# Side-chain swaps in a nanobody against a DNA ligase BRCT domain

A lysine-rich surface broken by exposed hydrophobic groups poses an awkward chemical problem: a binder must cover the nonpolar patches without stranding the charges and backbone groups beside them. The site studied here, on the BRCT domain of DNA ligase from *Nautilia profundicola*, was of this kind. All structures and binding effects described were computed, and none was measured.

Target sequence: VQKTPFTGKTVVLTGTMSKPRSEIKKMLEDMGAKVSSSVSKKTDFVIYGEDAGSKYDKAKKLGVNLLSEDDMWKMLKEGK

Starting nanobody (VHH) sequence: QVQLVESGGGLVQAGGSLRLSCAASGSTSGINNMGWYRQAPGKERELVAAIFRNKGITYYADSVKGRFTISRDNAKNTVYLQMNSLKPEDTAVYYCAAQLPYRPGKYWGQGTQVTVSS

A model of the two together, with the target as the first chain:
């Protein structure tokens, strides 16, 4: 497994994204991320798209790092 | 409202160093993360480095790893980018960005030009 910025990280996806969230989840899991359905203080990133909802708000309350989907793609630099 | 002001850009010879600063002012409580982006003529804006508030997580683009260092002075609400071993391909306008409090989106600075001559 190649190391990426998300390898070994716990992430949560929220909001409407450029691809189905199930596809993004699989991609992240394939690189060694743990994709959780709920936000906790152990969450490393909440990755948000458009119209992000309660999980975005929970990340703000818990002080969890927020990362836009666009920045996620920039950090991955997939095949480019 | 948050305002970001970059400084420290300029002209430098290849192999040289520059230190960029980004001072945040206004309603700065709640800023989650800050980062540096760059855009060269004819290219898309790319994320160069980011520093996240929680857990001390940093990110560097592969093209700058080992040469650039991002740091933050929380007391001054200022983020720095130390750029060493500069190359002509590092030439770009560098932008500071901060995560908006309370909604998705970012605040952006006006940009500072970095030019690396060969």

Residues were numbered sequentially along each chain, without an antibody numbering scheme. In the starting model, the binder's CDR1 met the target backbone at Val64 and Leu66, CDR2 covered the area around target Phe45, and CDR3 lay against target Tyr48 and Tyr56. Each variant was made from, and compared with, the best design so far, called the baseline.

## K55D

The K55D swap was predicted to lower binding sharply. Binder Lys55, in CDR2, had formed a salt bridge with target Asp44 and a hydrogen bond to the backbone of target Lys42. The variant could not be placed reliably on the target, probably because aspartate would repel Asp44 and has no side-chain donor to offer the backbone.

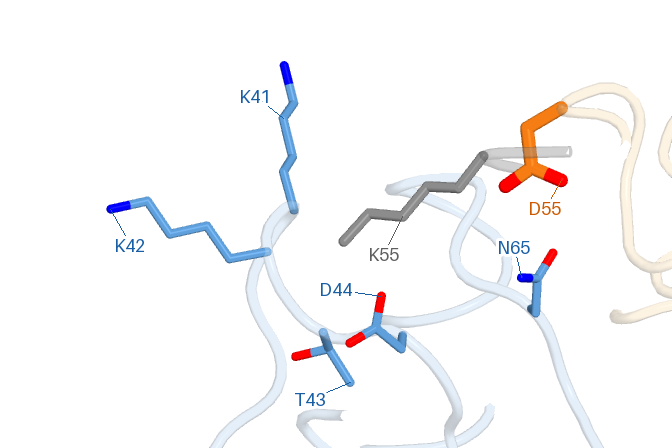
K55D laid onto the earlier pose near target Lys42 and Asp44, with the old side chain gray, the new one orange and target residues blue. Only one of the repeated predictions is pictured each time, with dashes for its possible hydrogen bonds; the text goes by what most predictions agree on, which may be fewer bonds.

## N33D, Y59S and Y102F

Given N33D, Y59S and Y102F together, the expected binding was greatly diminished. Binder Asn33 in CDR1 had hydrogen-bonded to the backbone of target Leu66, Tyr59 in CDR2 had rested on target Pro5 and Met75, and Tyr102 in CDR3 had only grazed target Lys60. No dependable pose emerged. Losing the amide donor or the ring at 59 was a plausible cause, but the swaps could not be separated.

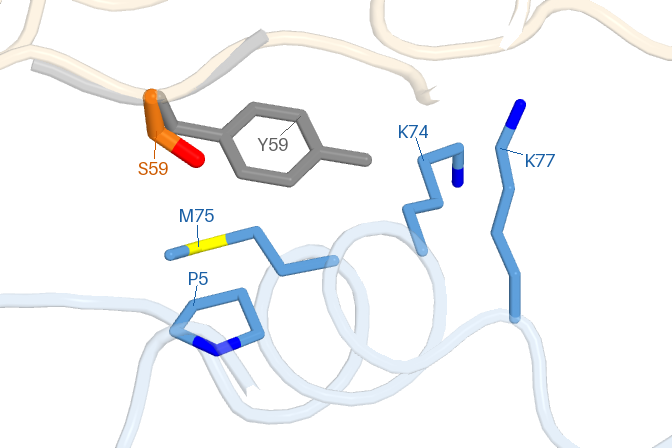
Y59S laid onto the earlier pose, with target Pro5, Lys74 and Met75.

## F52L

Against the baseline, F52L was predicted to make a much poorer binder. The ring of binder Phe52, in CDR2, had lain against target Phe45, Asn65 and Leu67, whereas the leucine variant found no convincing binding position. Since leucine is also hydrophobic, the result suggested that this patch needed the size or flat face of an aromatic ring.

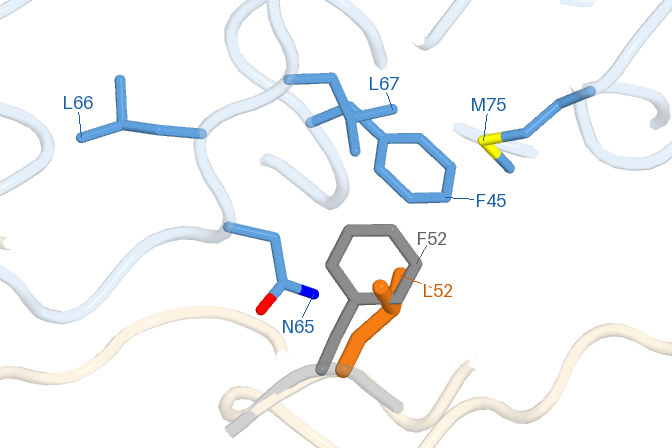
F52L beside target Phe45, Asn65 and Leu67.

## Y59N

For Y59N, the binding prediction was far weaker than the baseline's. The contacts of binder Tyr59 with target Pro5 and Met75 gave way to an uncertain pose. Asparagine is polar and short, and presumably could not replace a ring against these nonpolar side chains.

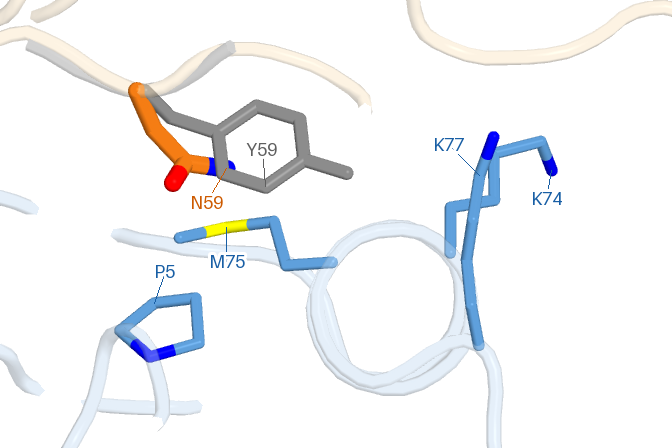
Y59N laid onto the earlier pose near target Pro5 and Met75.

## F52P

In the modelling, F52P was a large loss for binding, and the complex had no trustworthy arrangement. Proline removed the binder's aromatic cover over target Phe45, Asn65 and Leu67, as leucine had. It also lacks a backbone NH and restricts the chain, so it may additionally have distorted CDR2.

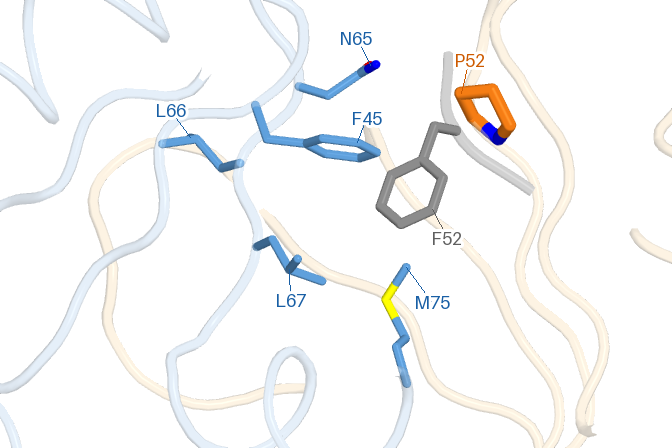
F52P laid onto the earlier pose, with target Phe45, Asn65 and Leu67.

## Y59A

For the Y59A variant, predicted affinity fell steeply. Alanine removed the binder ring that had reached target Pro5 and Met75, and again no reliable pose resulted. Because a small nonpolar residue fared as badly as asparagine, the missing bulk seemed a likelier cause than added polarity.

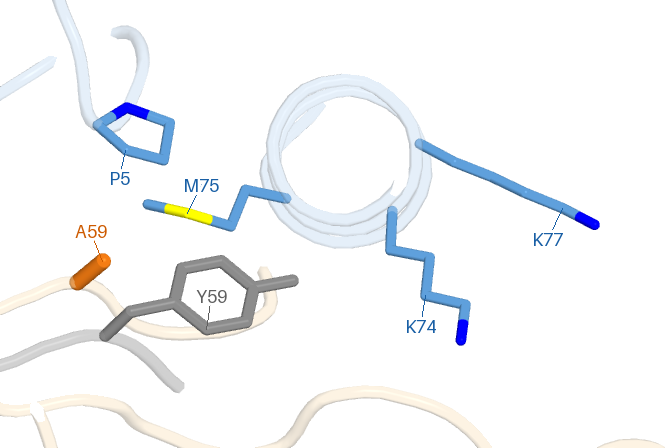
Y59A near target Pro5, Lys74 and Met75.

## I57K

With I57K, computed binding went down markedly. Binder Ile57, in CDR2, had made a hydrophobic contact with target Phe45, and the lysine variant did not settle on the target with any certainty. A charge was probably costly to bury against that ring, particularly with target Lys9 nearby. The starting design remained the baseline.

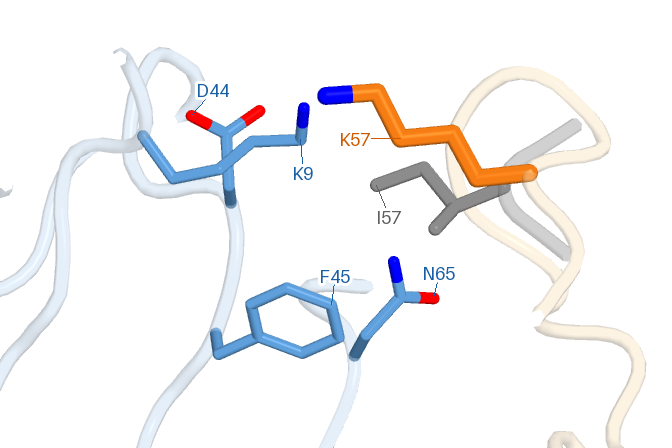
I57K laid onto the earlier pose near target Lys9, Asp44 and Phe45.

## P101A

Given P101A, binding was expected to improve. Binder Pro101, in CDR3, had made no consistent contact with the target. Alanine touched target Lys60 and formed a hydrogen bond through its backbone to target Tyr56, while the backbone of binder Gly105 gained one to target Tyr48. Replacing proline frees an NH and relaxes the chain, which may have let the loop fit these tyrosines better. This variant became the baseline.

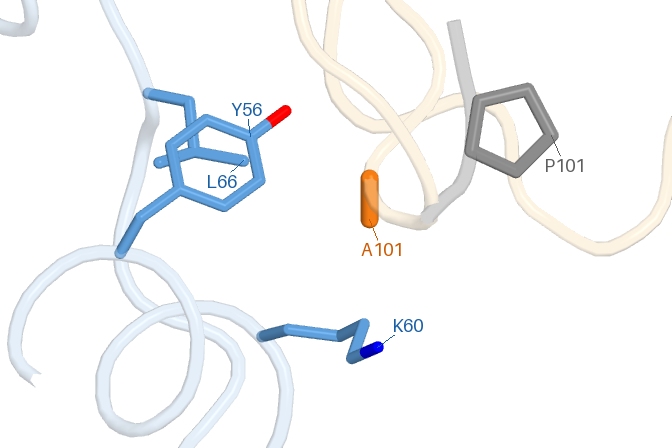
P101A beside target Tyr56, Lys60 and Leu66.

## R103W

Relative to the new baseline, R103W was predicted to leave the nanobody a far poorer binder. Binder Arg103, in CDR3, had hydrogen-bonded through its backbone to target Tyr56, but tryptophan kept no stable contact. Binder Asn54 gained contact with target Gly63, while binder Asn32 lost its bond to the target Val64 backbone, and binder Leu47 and Gln99 lost packing against target Met75 and Tyr48, respectively. These scattered changes suggested a shifted pose, although they did not reveal why the side chain mattered.

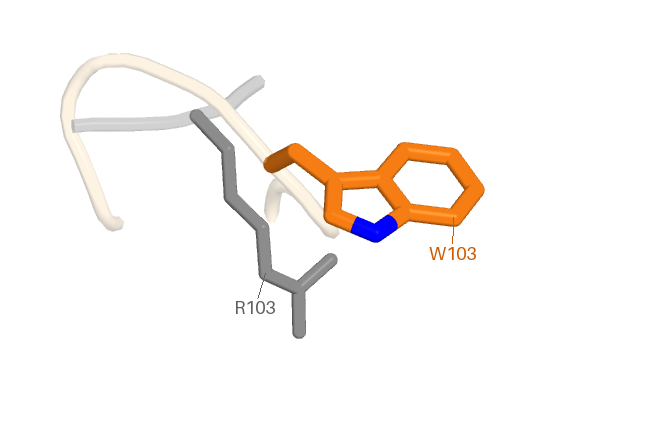
R103W with the old binder laid onto the new pose and no target residue close enough to be drawn.

## F52W, R53M and L100S

For F52W, R53M and L100S combined, the binding prediction improved. Binder Trp52 kept the contacts with target Phe45, Asn65 and Leu67, reached target Met75, and hydrogen-bonded to the target Leu66 backbone, presumably through its indole NH. Next to it, Met53 only brushed target Asn65, as arginine had. In CDR3, Ser100 lost the backbone bond that Leu100 had made to target Tyr56 and retained only slight contact. No single swap could be credited, and all three entered the baseline.

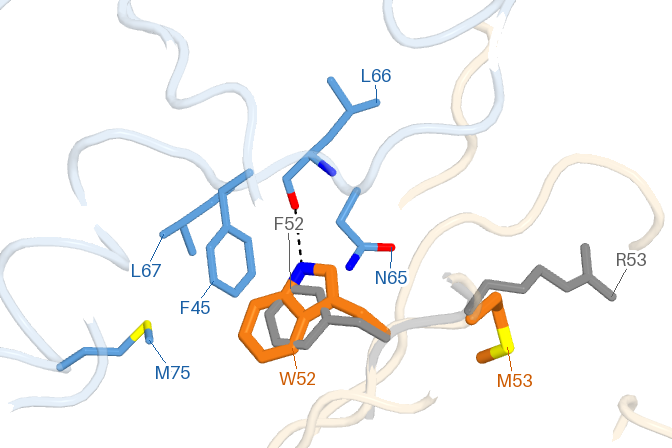
F52W and R53M with target Phe45, Asn65, Leu66, Leu67 and Met75.

## N32D

By the calculations, N32D was a severe loss for binding. Binder Asn32, in CDR1, had hydrogen-bonded to the target backbone at Val64 and Leu66. Aspartate kept the Leu66 bond and the packing against target Asn65 and Leu66, but lost the Val64 bond. Binder Gln99 also lost contact with Leu66, and new bonds from binder Asn54 to target Gly63 and binder Ser100 to target Tyr56 did not compensate. An amide both donates and accepts hydrogen bonds, whereas a carboxylate only accepts, so a backbone carbonyl was probably left facing a negative charge.

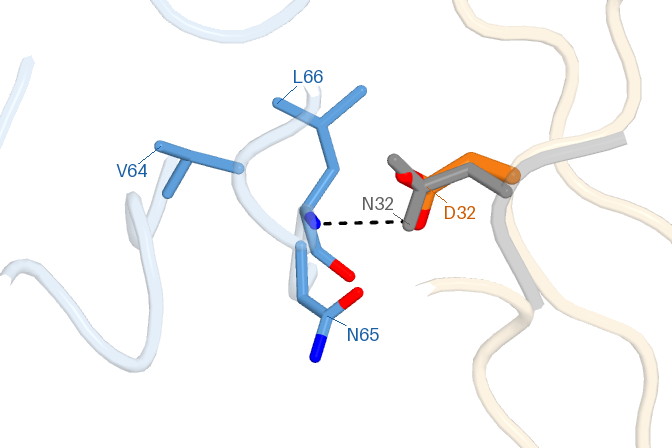
N32D beside target Val64, Asn65 and Leu66.

## W52F

For the W52F variant, predicted affinity stayed about level. Phenylalanine still covered target Phe45, Asn65 and Leu67, but gave up the Met75 contact and the Leu66 backbone bond, and binder Gln99 lost its contact with target Leu66. Tryptophan's extra interactions therefore appeared dispensable, and the earlier gain more likely involved R53M, L100S or both. The baseline kept Trp52.

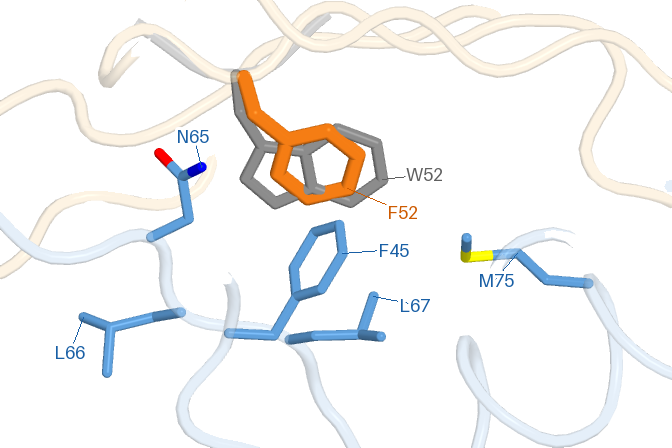
W52F beside target Phe45, Leu66, Leu67 and Met75.

## A101V

With A101V, computed binding stayed roughly where it was. Valine touched target Lys60 just as binder Ala101 did in this baseline. Its tolerance fitted the idea that removing proline mattered more than the exact small side chain replacing it. Alanine was retained.

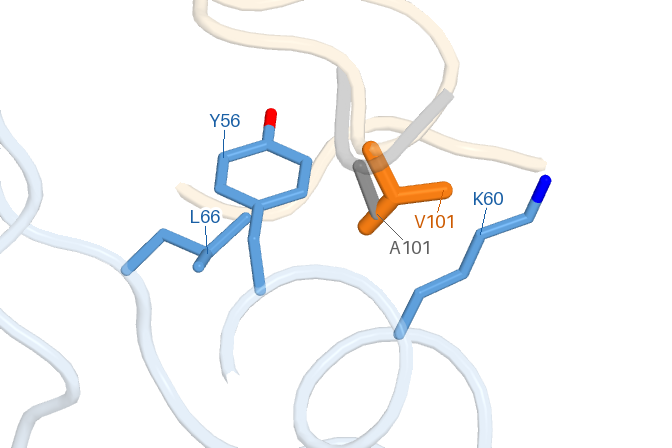
A101V near target Tyr56, Lys60 and Leu66.

## Y59F, G105S and K106R

Given Y59F, G105S and K106R, the expected binding was diminished. Binder Phe59 kept the contacts with target Pro5 and Met75 and added Glu78 and Gly79. In CDR3, Ser105 lost glycine's backbone bond to target Tyr48, while Arg106 preserved lysine's salt bridge with target Asp71 but came near the like charge of target Lys74.

Elsewhere, binder Asn54 gained contact with target Gly63, but binder Asn32, Asn33 and framework Tyr37 lost hydrogen bonds to target Val64, Leu66 and Asp71, respectively. A disturbed CDR3 could have displaced the interface, though no swap was isolated and none was kept.

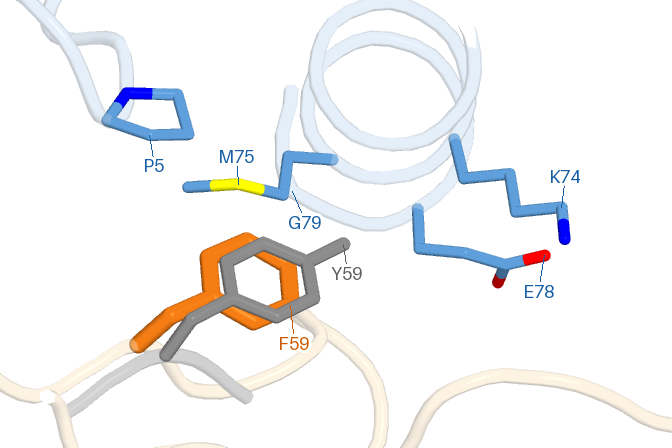
Y59F with target Pro5, Met75, Glu78 and Gly79.

## Y102D

Against the baseline, Y102D was predicted to give a better binder. Binder Tyr102, in CDR3, had by now come to rest against target Lys60, and aspartate replaced that packing with a salt bridge. Pairing the lysine's charge was evidently more useful than laying a ring beside it, at least in the model. The swap was carried forward.

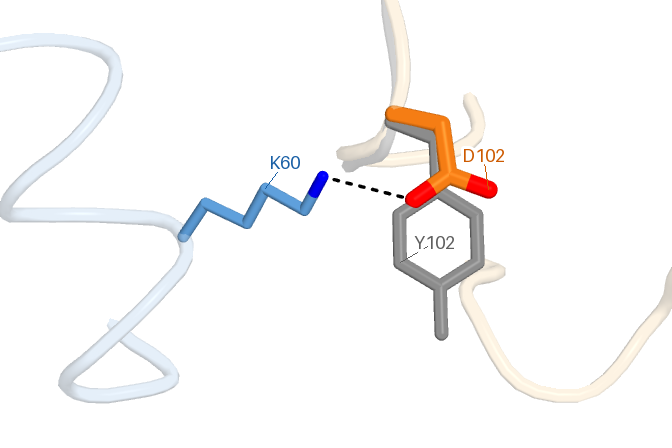
Y102D beside target Lys60.

## N32H

For N32H, the binding prediction was much weaker than the baseline's. Histidine still touched target Leu66, but lost binder Asn32's bonds to the target backbone and its contact with target Asn65. Binder Asn33 also lost its bond to Leu66, and binder Gln99 lost its packing against target Tyr48 and its bond to target Tyr56. Although histidine can donate hydrogen bonds, its bulkier ring probably could not reproduce the amide's geometry.

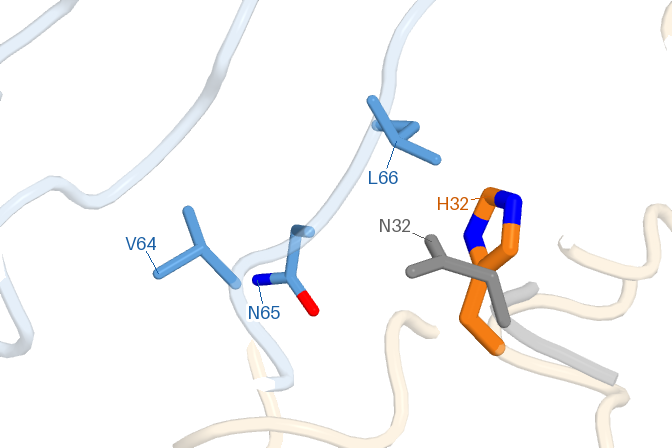
N32H beside target Val64, Asn65 and Leu66.

## The best design

The best design carried F52W, R53M, L100S, P101A and Y102D. It was predicted to bind far better than the starting nanobody, and its interface was modelled with confidence.

Final sequence: QVQLVESGGGLVQAGGSLRLSCAASGSTSGINNMGWYRQAPGKERELVAAIWMNKGITYYADSVKGRFTISRDNAKNTVYLQMNSLKPEDTAVYYCAAQSADRPGKYWGQGTQVTVSS

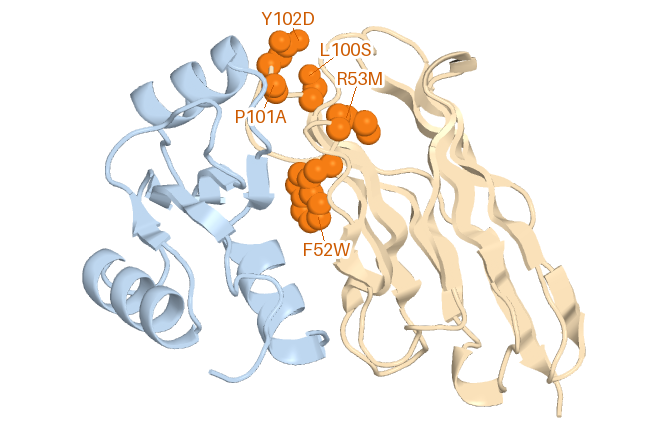
The final complex, with the target pale blue, the binder pale orange and side chains that differ from the start as orange spheres.

## What the target wanted from a binder

The predictions favored a hydrophobic CDR2 face: phenylalanine or tryptophan at binder position 52 and isoleucine at 57 over target Phe45, and a large ring at 59 against target Pro5 and Met75. Tyrosine was the best-supported choice at 59, since phenylalanine was tried only alongside other swaps. Around this face, they favored Asn32 against the target backbone and complementary charges, with binder Lys55 opposite target Asp44 and binder Asp102 opposite target Lys60.

In CDR3, they favored alanine or valine over proline at 101, arginine over tryptophan at 103, and a backbone able to bond to target Tyr48 and Tyr56. Binder Asn33, Tyr37, Gln99, Gly105 and Lys106 also supplied polar contacts, but were never varied alone.

The changes to avoid, by the same predictions, were leucine or proline at binder position 52, small residues at 59, lysine at 57, charge reversal at 55, and aspartate or histidine in place of Asn32.